# Fitting a minibinder to a Nudix hydrolase

The surface this binder covers is a patch of β-strands, bordered by loops and helices, on a Nudix hydrolase domain-containing protein from the Parcubacteria group. It offers a mixture of hydrophobic and charged side chains.

Target sequence: MREVVGSSPIPSIVKYKNPKVGVAVIIKKSGKILLIKRVGSHGSGTWAPPGGHIDFGESIINCAKRETREEVGIKIKNLKVIGFTEDFFKKEKKHYITIWVDSKWKSGKPKVGNDEMTEIGWFALKNLPKPLFLCFENFIRGGLSKIGRR

The starting binder, a helical miniprotein of 74 residues: SGGDDDDEDDLDEEELDETAKEFAADVDEKIKKNPNGVIVLKALIRFLEEQPGSKLAKKMAKKLREILEKMEQQ

Here is the predicted structure of the unmutated complex.
């Protein structure tokens, strides 16, 4: 389900500080991608790939590996940066930039690794679960074919 | 478990250049439609320049600075 701010009279000019930058990881296995069902202050109950914030001094690639291992317990290979999205979470006063990393499953069986998700699963790109997290929905609108060609 | 952290070094220069070009084109397209485009672009550049040792981040930042320069001239 897509969160849509209705006919707000508020201008689109954002009064937030510099956006926070995070990473989201597309993990491919046998024609499917790994998604988690989120729990938290924003996007609860929606499906997204694993991801998180980058630690100081950490590269994008290393962040993607670390977040994947921590959240879902698997190792990945063939990582490549494929795009970005930006999202505004007005209730939380957060402005996020998400860098998207494509990858392939290397080893391990996915399992829930923390309290930030309730479900985990492999889904075909043509049959994704709903509702999708806003950031992932925005990525798909602009970039899903990039996943399929790699 | 994080001992070998530089998988970006496994990409050849052509793959790095193409990745950076594609990323910059995506950024350029999206920020032109965003009233906060300069703020977003600066945040991305700062973030990328804080990735020591990443050839990919350096290439991406260079291309994004070119976009920023064009926007600030207009």

Every structure and outcome here comes from prediction, with no measured affinity behind it. Each round makes replacements in the best design so far and is judged against it. At the outset, the model cannot place the binder on the target with confidence.

## Round 1

What happens when E13D, T19I and D26N are made together in the binder's first helix?

Result: The variant is less likely to bind, by the model. It shortens one acidic side chain, neutralizes another and adds a hydrophobic one. Neither version has a reliable placement, so contacts cannot explain the decline. The starting design stays.

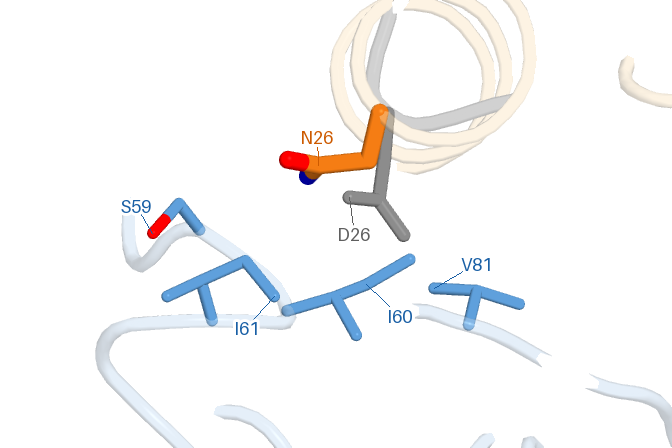
D26N is shown with target S59, I60, I61 and V81, the old side chain in gray, the new in orange and the target residues in blue. The close-ups each come from a single predicted structure, whose polar contacts are dashed; the discussion ignores those that don't recur across predictions.

## Round 2

What if D26N comes instead with K33N in a loop and L48F in helix 2?

Result: The model finds this design more likely to bind, and all three replacements carry forward. The binder now has a defined position, with F48 against target I60 and N26 grazing target G83, F84 and K146. N33 makes no lasting contact. The larger aromatic side chain may help anchor helix 2, but its contribution is not isolated.

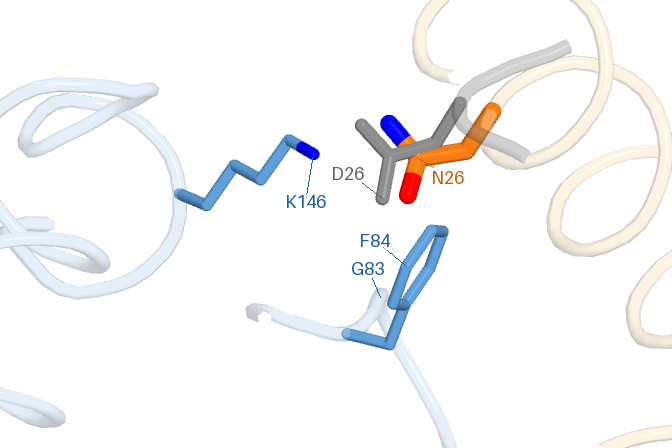
D26N appears beside target G83, F84 and K146.

## Round 3

How does the binder take V27Y and K30N in helix 1, with K42L in helix 2?

Result: Binding becomes far less likely, by the model. Binder V27 and K30 both rest on target F84, and K30 also hydrogen-bonds to its backbone, while K42 has no steady partner. The variant loses its defined position, perhaps because tyrosine crowds F84 or asparagine cannot reach it.

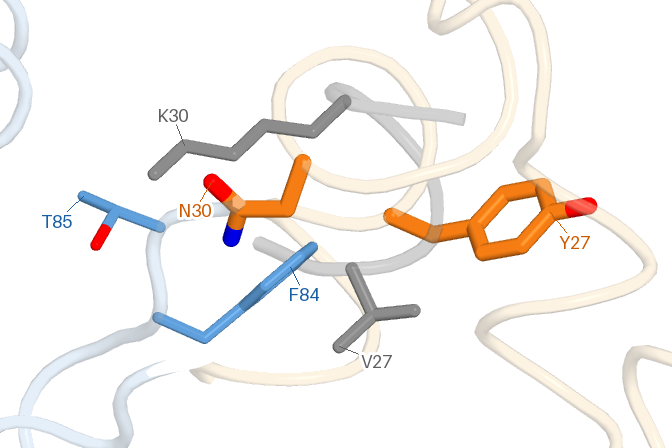
K30N and V27Y are drawn with target F84 and T85.

## Round 4

What about N26F and K30R in helix 1, plus N33R in the following loop?

Result: This variant is far less likely to bind, the model predicts. Its placement becomes uncertain. Phenylalanine adds bulk where N26 only skims the target, and arginine keeps the charge of K30 but may not reproduce its fit against target F84. Either could be responsible.

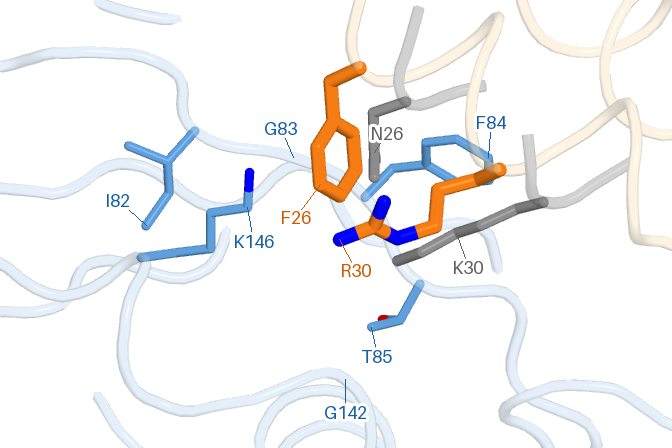
N26F and K30R are shown with target residues including G83, F84 and K146.

## Round 5

What follows from D5S in the N-terminal loop, F23D in helix 1 and L56P in helix 3?

Result: By the model, the design is much less likely to bind. Binder F23 lies on target V81 and G83, and L56 brushes V81, but the variant has no dependable placement. Burying an aspartate is costly and proline disrupts helices, so there are two plausible causes.

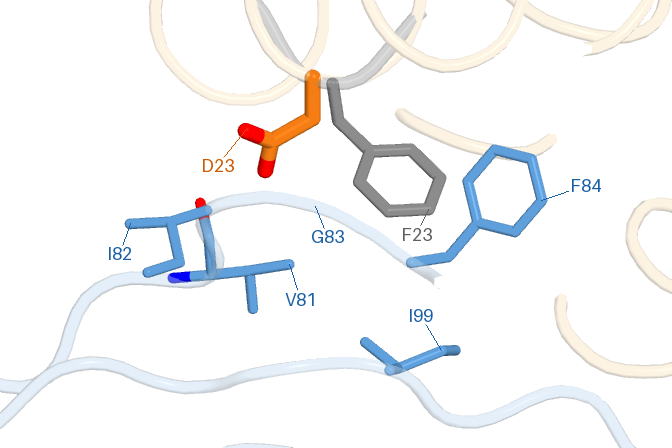
F23D is drawn with target V81, I82, G83, F84 and I99.

## Round 6

What does E8L do alone in the N-terminal loop?

Result: It leaves the binder far less likely to bind, according to the model. E8 only grazes target S59 and I61, yet with leucine the binder no longer settles in place. Losing the charge may matter, but such faint contacts do not explain so large an effect.

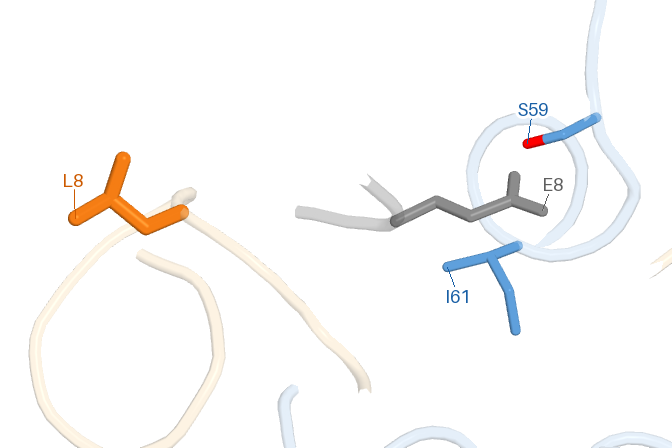
E8L appears with target S59 and I61.

## Round 7

And L44M, alone in helix 2?

Result: The model rates this design far more likely to bind, and it becomes the best design so far. Where L44 touches target I99, M44 lies against target F84 and I97. Other contacts shift too: binder T19 meets target K80, F47 meets target V23, and Q51 takes over target I60 from F48.

This single replacement earns the credit. Methionine is hydrophobic like leucine, but longer and unbranched, which probably lets the helix sit more snugly on the strands.

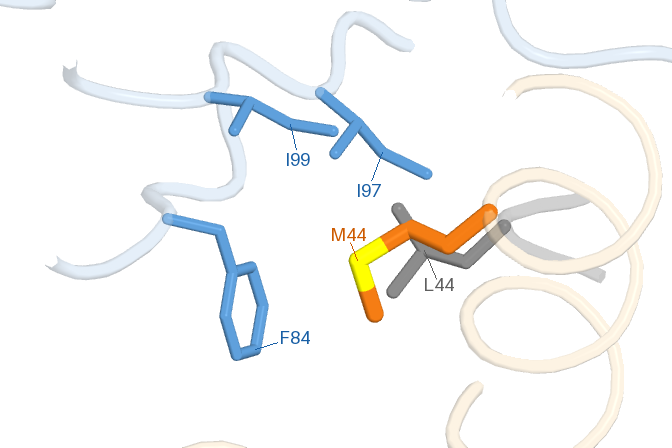
L44M is shown with target F84, I97 and I99.

## Round 8

How does L16K in helix 1 fare?

Result: The variant is far less likely to bind in the model's estimate, and its position becomes unreliable. L16 has no steady contact with the target, so the interface offers no explanation. A charge here might disturb the binder's own hydrophobic packing.

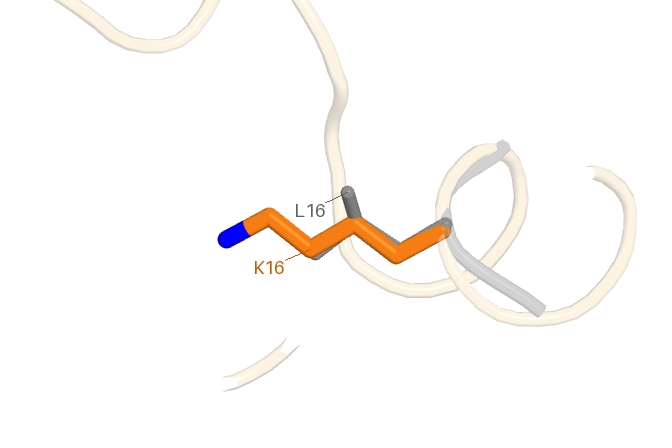
L16K is shown with no target residue near enough to draw.

## Round 9

What comes of E22Q and V27A in helix 1, with M60I in helix 3?

Result: The modelled likelihood of binding drops sharply. Binder E22 forms a salt bridge with target K80, while V27 and M60 cover target F84 and V81, respectively. The variant cannot be placed with confidence. Lost charge, a smaller side chain and new branching could each contribute.

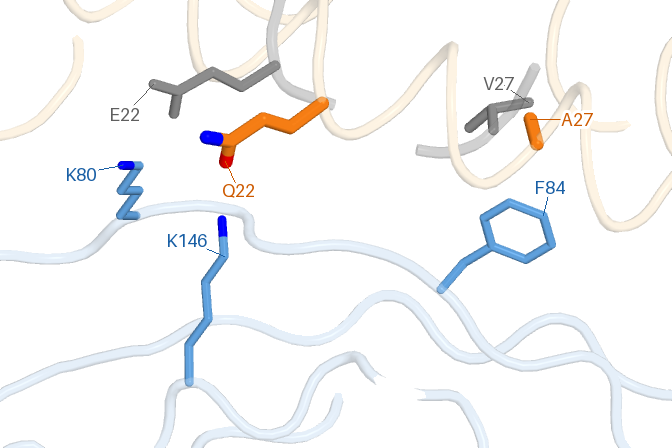
E22Q and V27A are drawn with target K80, F84 and K146.

## Round 10

Where do D7E in the N-terminal loop, F23P in helix 1 and F47L in helix 2 lead?

Result: They give a design far less likely to bind, by the model. Binder F23 covers target V81, G83 and I99, and F47 nestles among target V21, V23, I54, I60 and I99. D7 merely brushes target K65. No clear binding position survives, plausibly because both rings are gone and proline strains the helix.

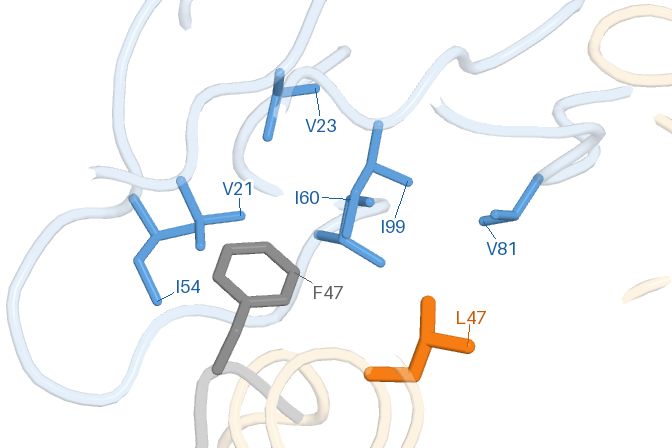
F47L appears with target V21, V23, I54, I60, V81 and I99.

## Round 11

What is the effect of E22T and I31V in helix 1, with N36Y in the next loop?

Result: The model judges binding far less likely. Threonine cannot keep the salt bridge to target K80, and valine shortens a side chain that only just reaches target F84. Binder N36 hydrogen-bonds to target E86 and leans on H95, a spot where tyrosine may be too large. With the variant's placement uncertain, these remain possibilities.

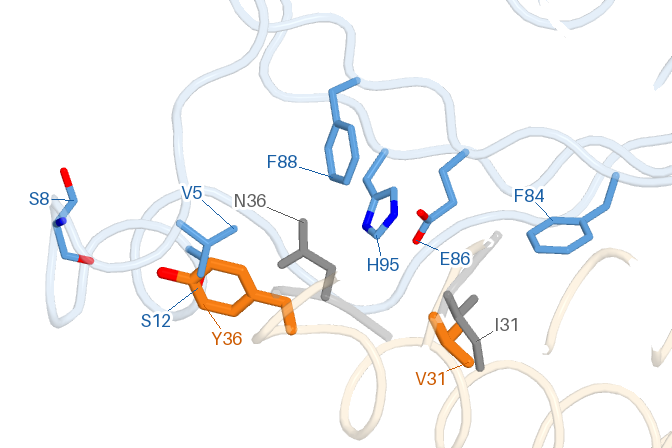
N36Y and I31V are shown with target residues including F84, E86, F88 and H95.

## Round 12

What if N26D and F48L restore two starting residues, alongside D28E in helix 1?

Result: That combination is far less likely to bind, by the model, and has no settled position. Binder F48 now rests on target I99, N26 skims target G83, F84 and K146, and D28 lacks a steady partner. The loss fits round 2 in suggesting that F48, N26 or both matter.

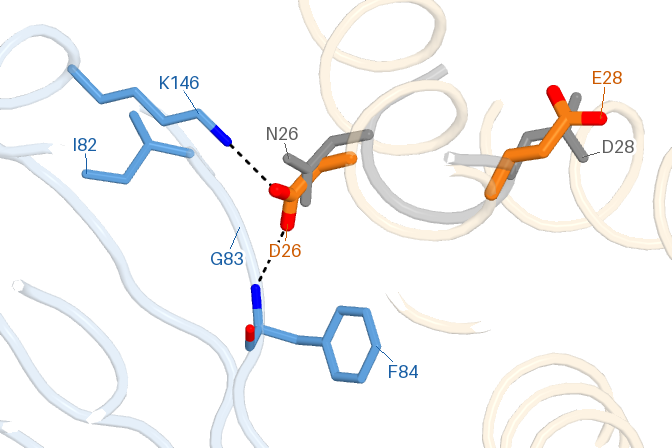
N26D and D28E are drawn with target I82, G83, F84 and K146.

## Round 13

How do the loop replacements D4Q and N34R fare with A43F in helix 2?

Result: Binding is much less likely, the model says. Binder N34 hydrogen-bonds to target E86, A43 sits against target P19, and D4 has no regular contact. The variant finds no reliable position. Phenylalanine may not fit in alanine's space, and arginine may be too long despite a charge that complements E86.

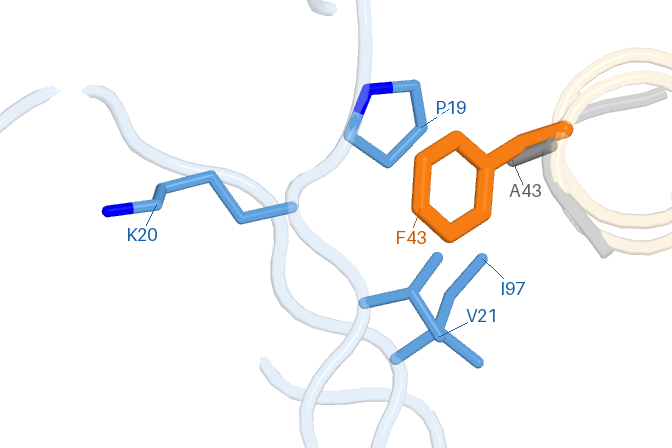
A43F appears with target P19, K20, V21 and I97.

## Round 14

What does K32P do in the loop after helix 1?

Result: The design is about as likely to bind as before, by the model, and the replacement is not kept. Neither residue holds a contact with the target, and a loop can often accommodate proline. Elsewhere, gains and losses may cancel: binder F23 and I31 gain packing against target F84, V40 loses it, and F48 leaves target I99.

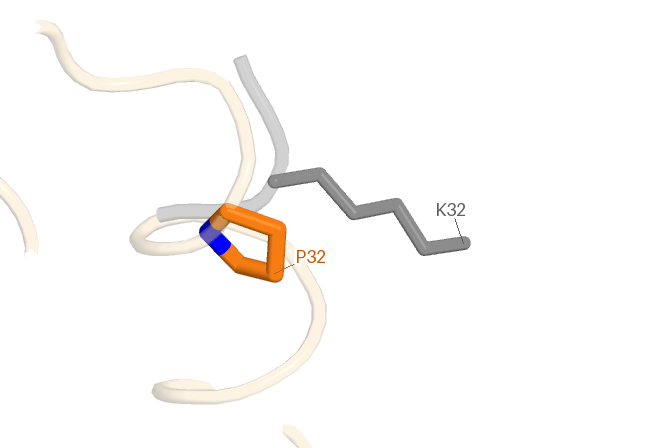
K32P is shown with no target residue within drawing range.

## Round 15

What happens with D5T in the N-terminal loop, I31W in helix 1 and F47M in helix 2?

Result: The model makes this variant far less likely to bind and cannot place it securely. Methionine may fill the hydrophobic patch around target V23 and I54 less well than the F47 ring does. Tryptophan also adds considerable bulk where I31 brushes target F84, so F47M cannot take the blame alone.

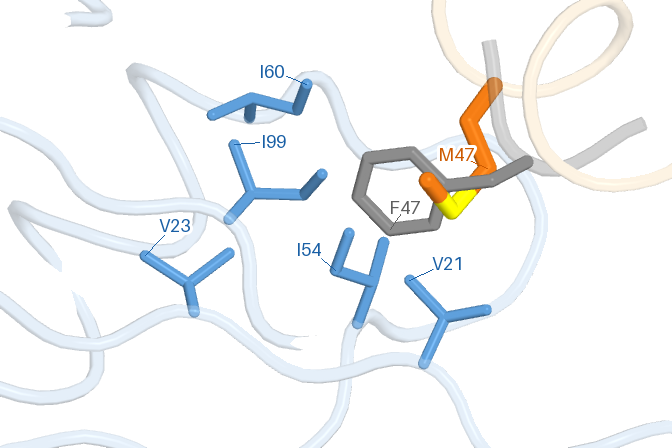
F47M is drawn with target V21, V23, I54, I60 and I99.

## Round 16

What about the loop replacements D5E and P35K, with E50K in helix 2?

Result: By the model, binding is far less likely, although the binder keeps a defined position. Positions 5 and 35 have no steady contact before or after, and position 50 still grazes target G57. Binder Q51 gains target I54, while L56 loses target I61. These small shifts hardly explain the drop, though added positive charge or a looser loop might.

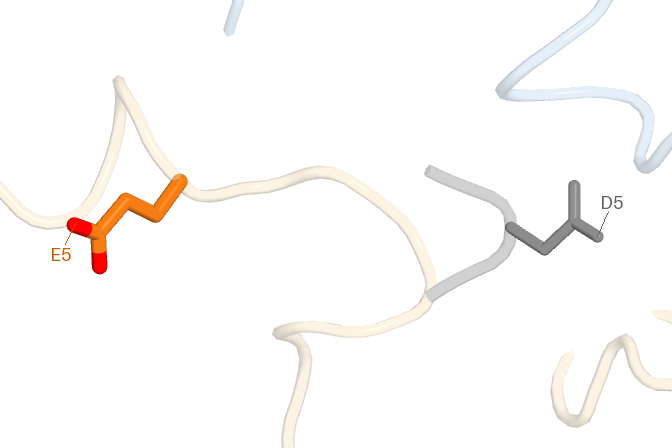
D5E is shown with no target residue close enough to include.

## Round 17

How does the design respond to L11M and N34M in loops, with E29S in helix 1?

Result: It is more likely to bind, by the model, and all three replacements are kept. Position 34 trades a hydrogen bond to target E86 for packing against F84 and E86, while binder K30 loses its hydrogen bond to the F84 backbone. Positions 11 and 29 still have no steady contact. Extra cover for F84 may outweigh the lost bonds, though N34M is not tested alone.

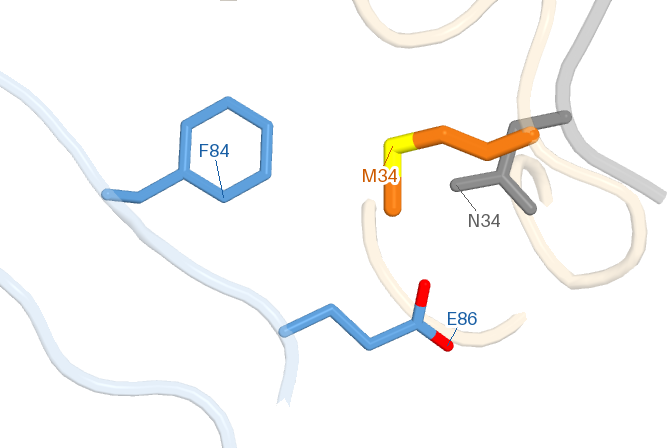
N34M appears with target F84 and E86.

## Round 18

What does T19I do by itself in helix 1?

Result: The variant is far less likely to bind, according to the model, and is set aside. T19 lightly touches target K80 and V81, whereas I19 presses on V81, and binder F48 gains target I60. The added contacts do not explain the loss, a reminder that more packing need not improve a prediction.

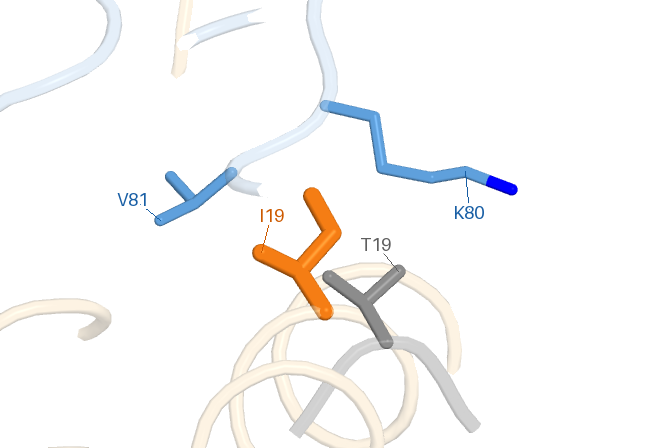
T19I is drawn with target K80 and V81.

## What this target wants

The best design overall comes from round 17 and carries L11M, D26N, E29S, K33N, N34M, L44M and L48F. By the model, it is far more likely to bind than the start, and its interface is confidently predicted.

Final sequence: SGGDDDDEDDMDEEELDETAKEFAANVDSKIKNMPNGVIVLKAMIRFFEEQPGSKLAKKMAKKLREILEKMEQQ

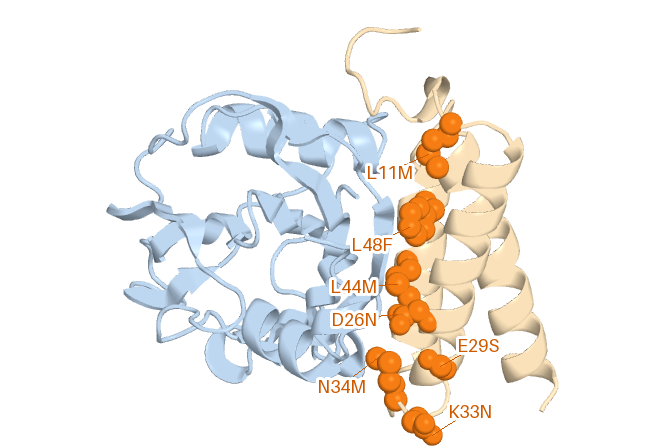
The final complex shows the target in pale blue, the binder in pale orange and the side chains that differ from the start as orange spheres.

The predictions favor hydrophobic cover for the target's strands. Binder F23, F47 and F48 share target I99, with F47 also reaching V21, V23, I54 and I60. Binder V27, K30, M34, V40 and M44 surround target F84, and M60 covers target V81. The clearest evidence is for flexible methionine over leucine at position 44.

At the rim, the favored design keeps polar partners: acidic E22 for target K80, N36 for target E86, and Q51 for the backbone of target I60. Binder D5 and D6 also reach target K106 and K65, respectively, though D5 has no steady contact in earlier designs.

The predictions argue directly against E8L, L16K and T19I. Less certainly, because these replacements come in groups, they discourage removing the binder's interface rings, enlarging A43, neutralizing E22 or putting proline inside a helix.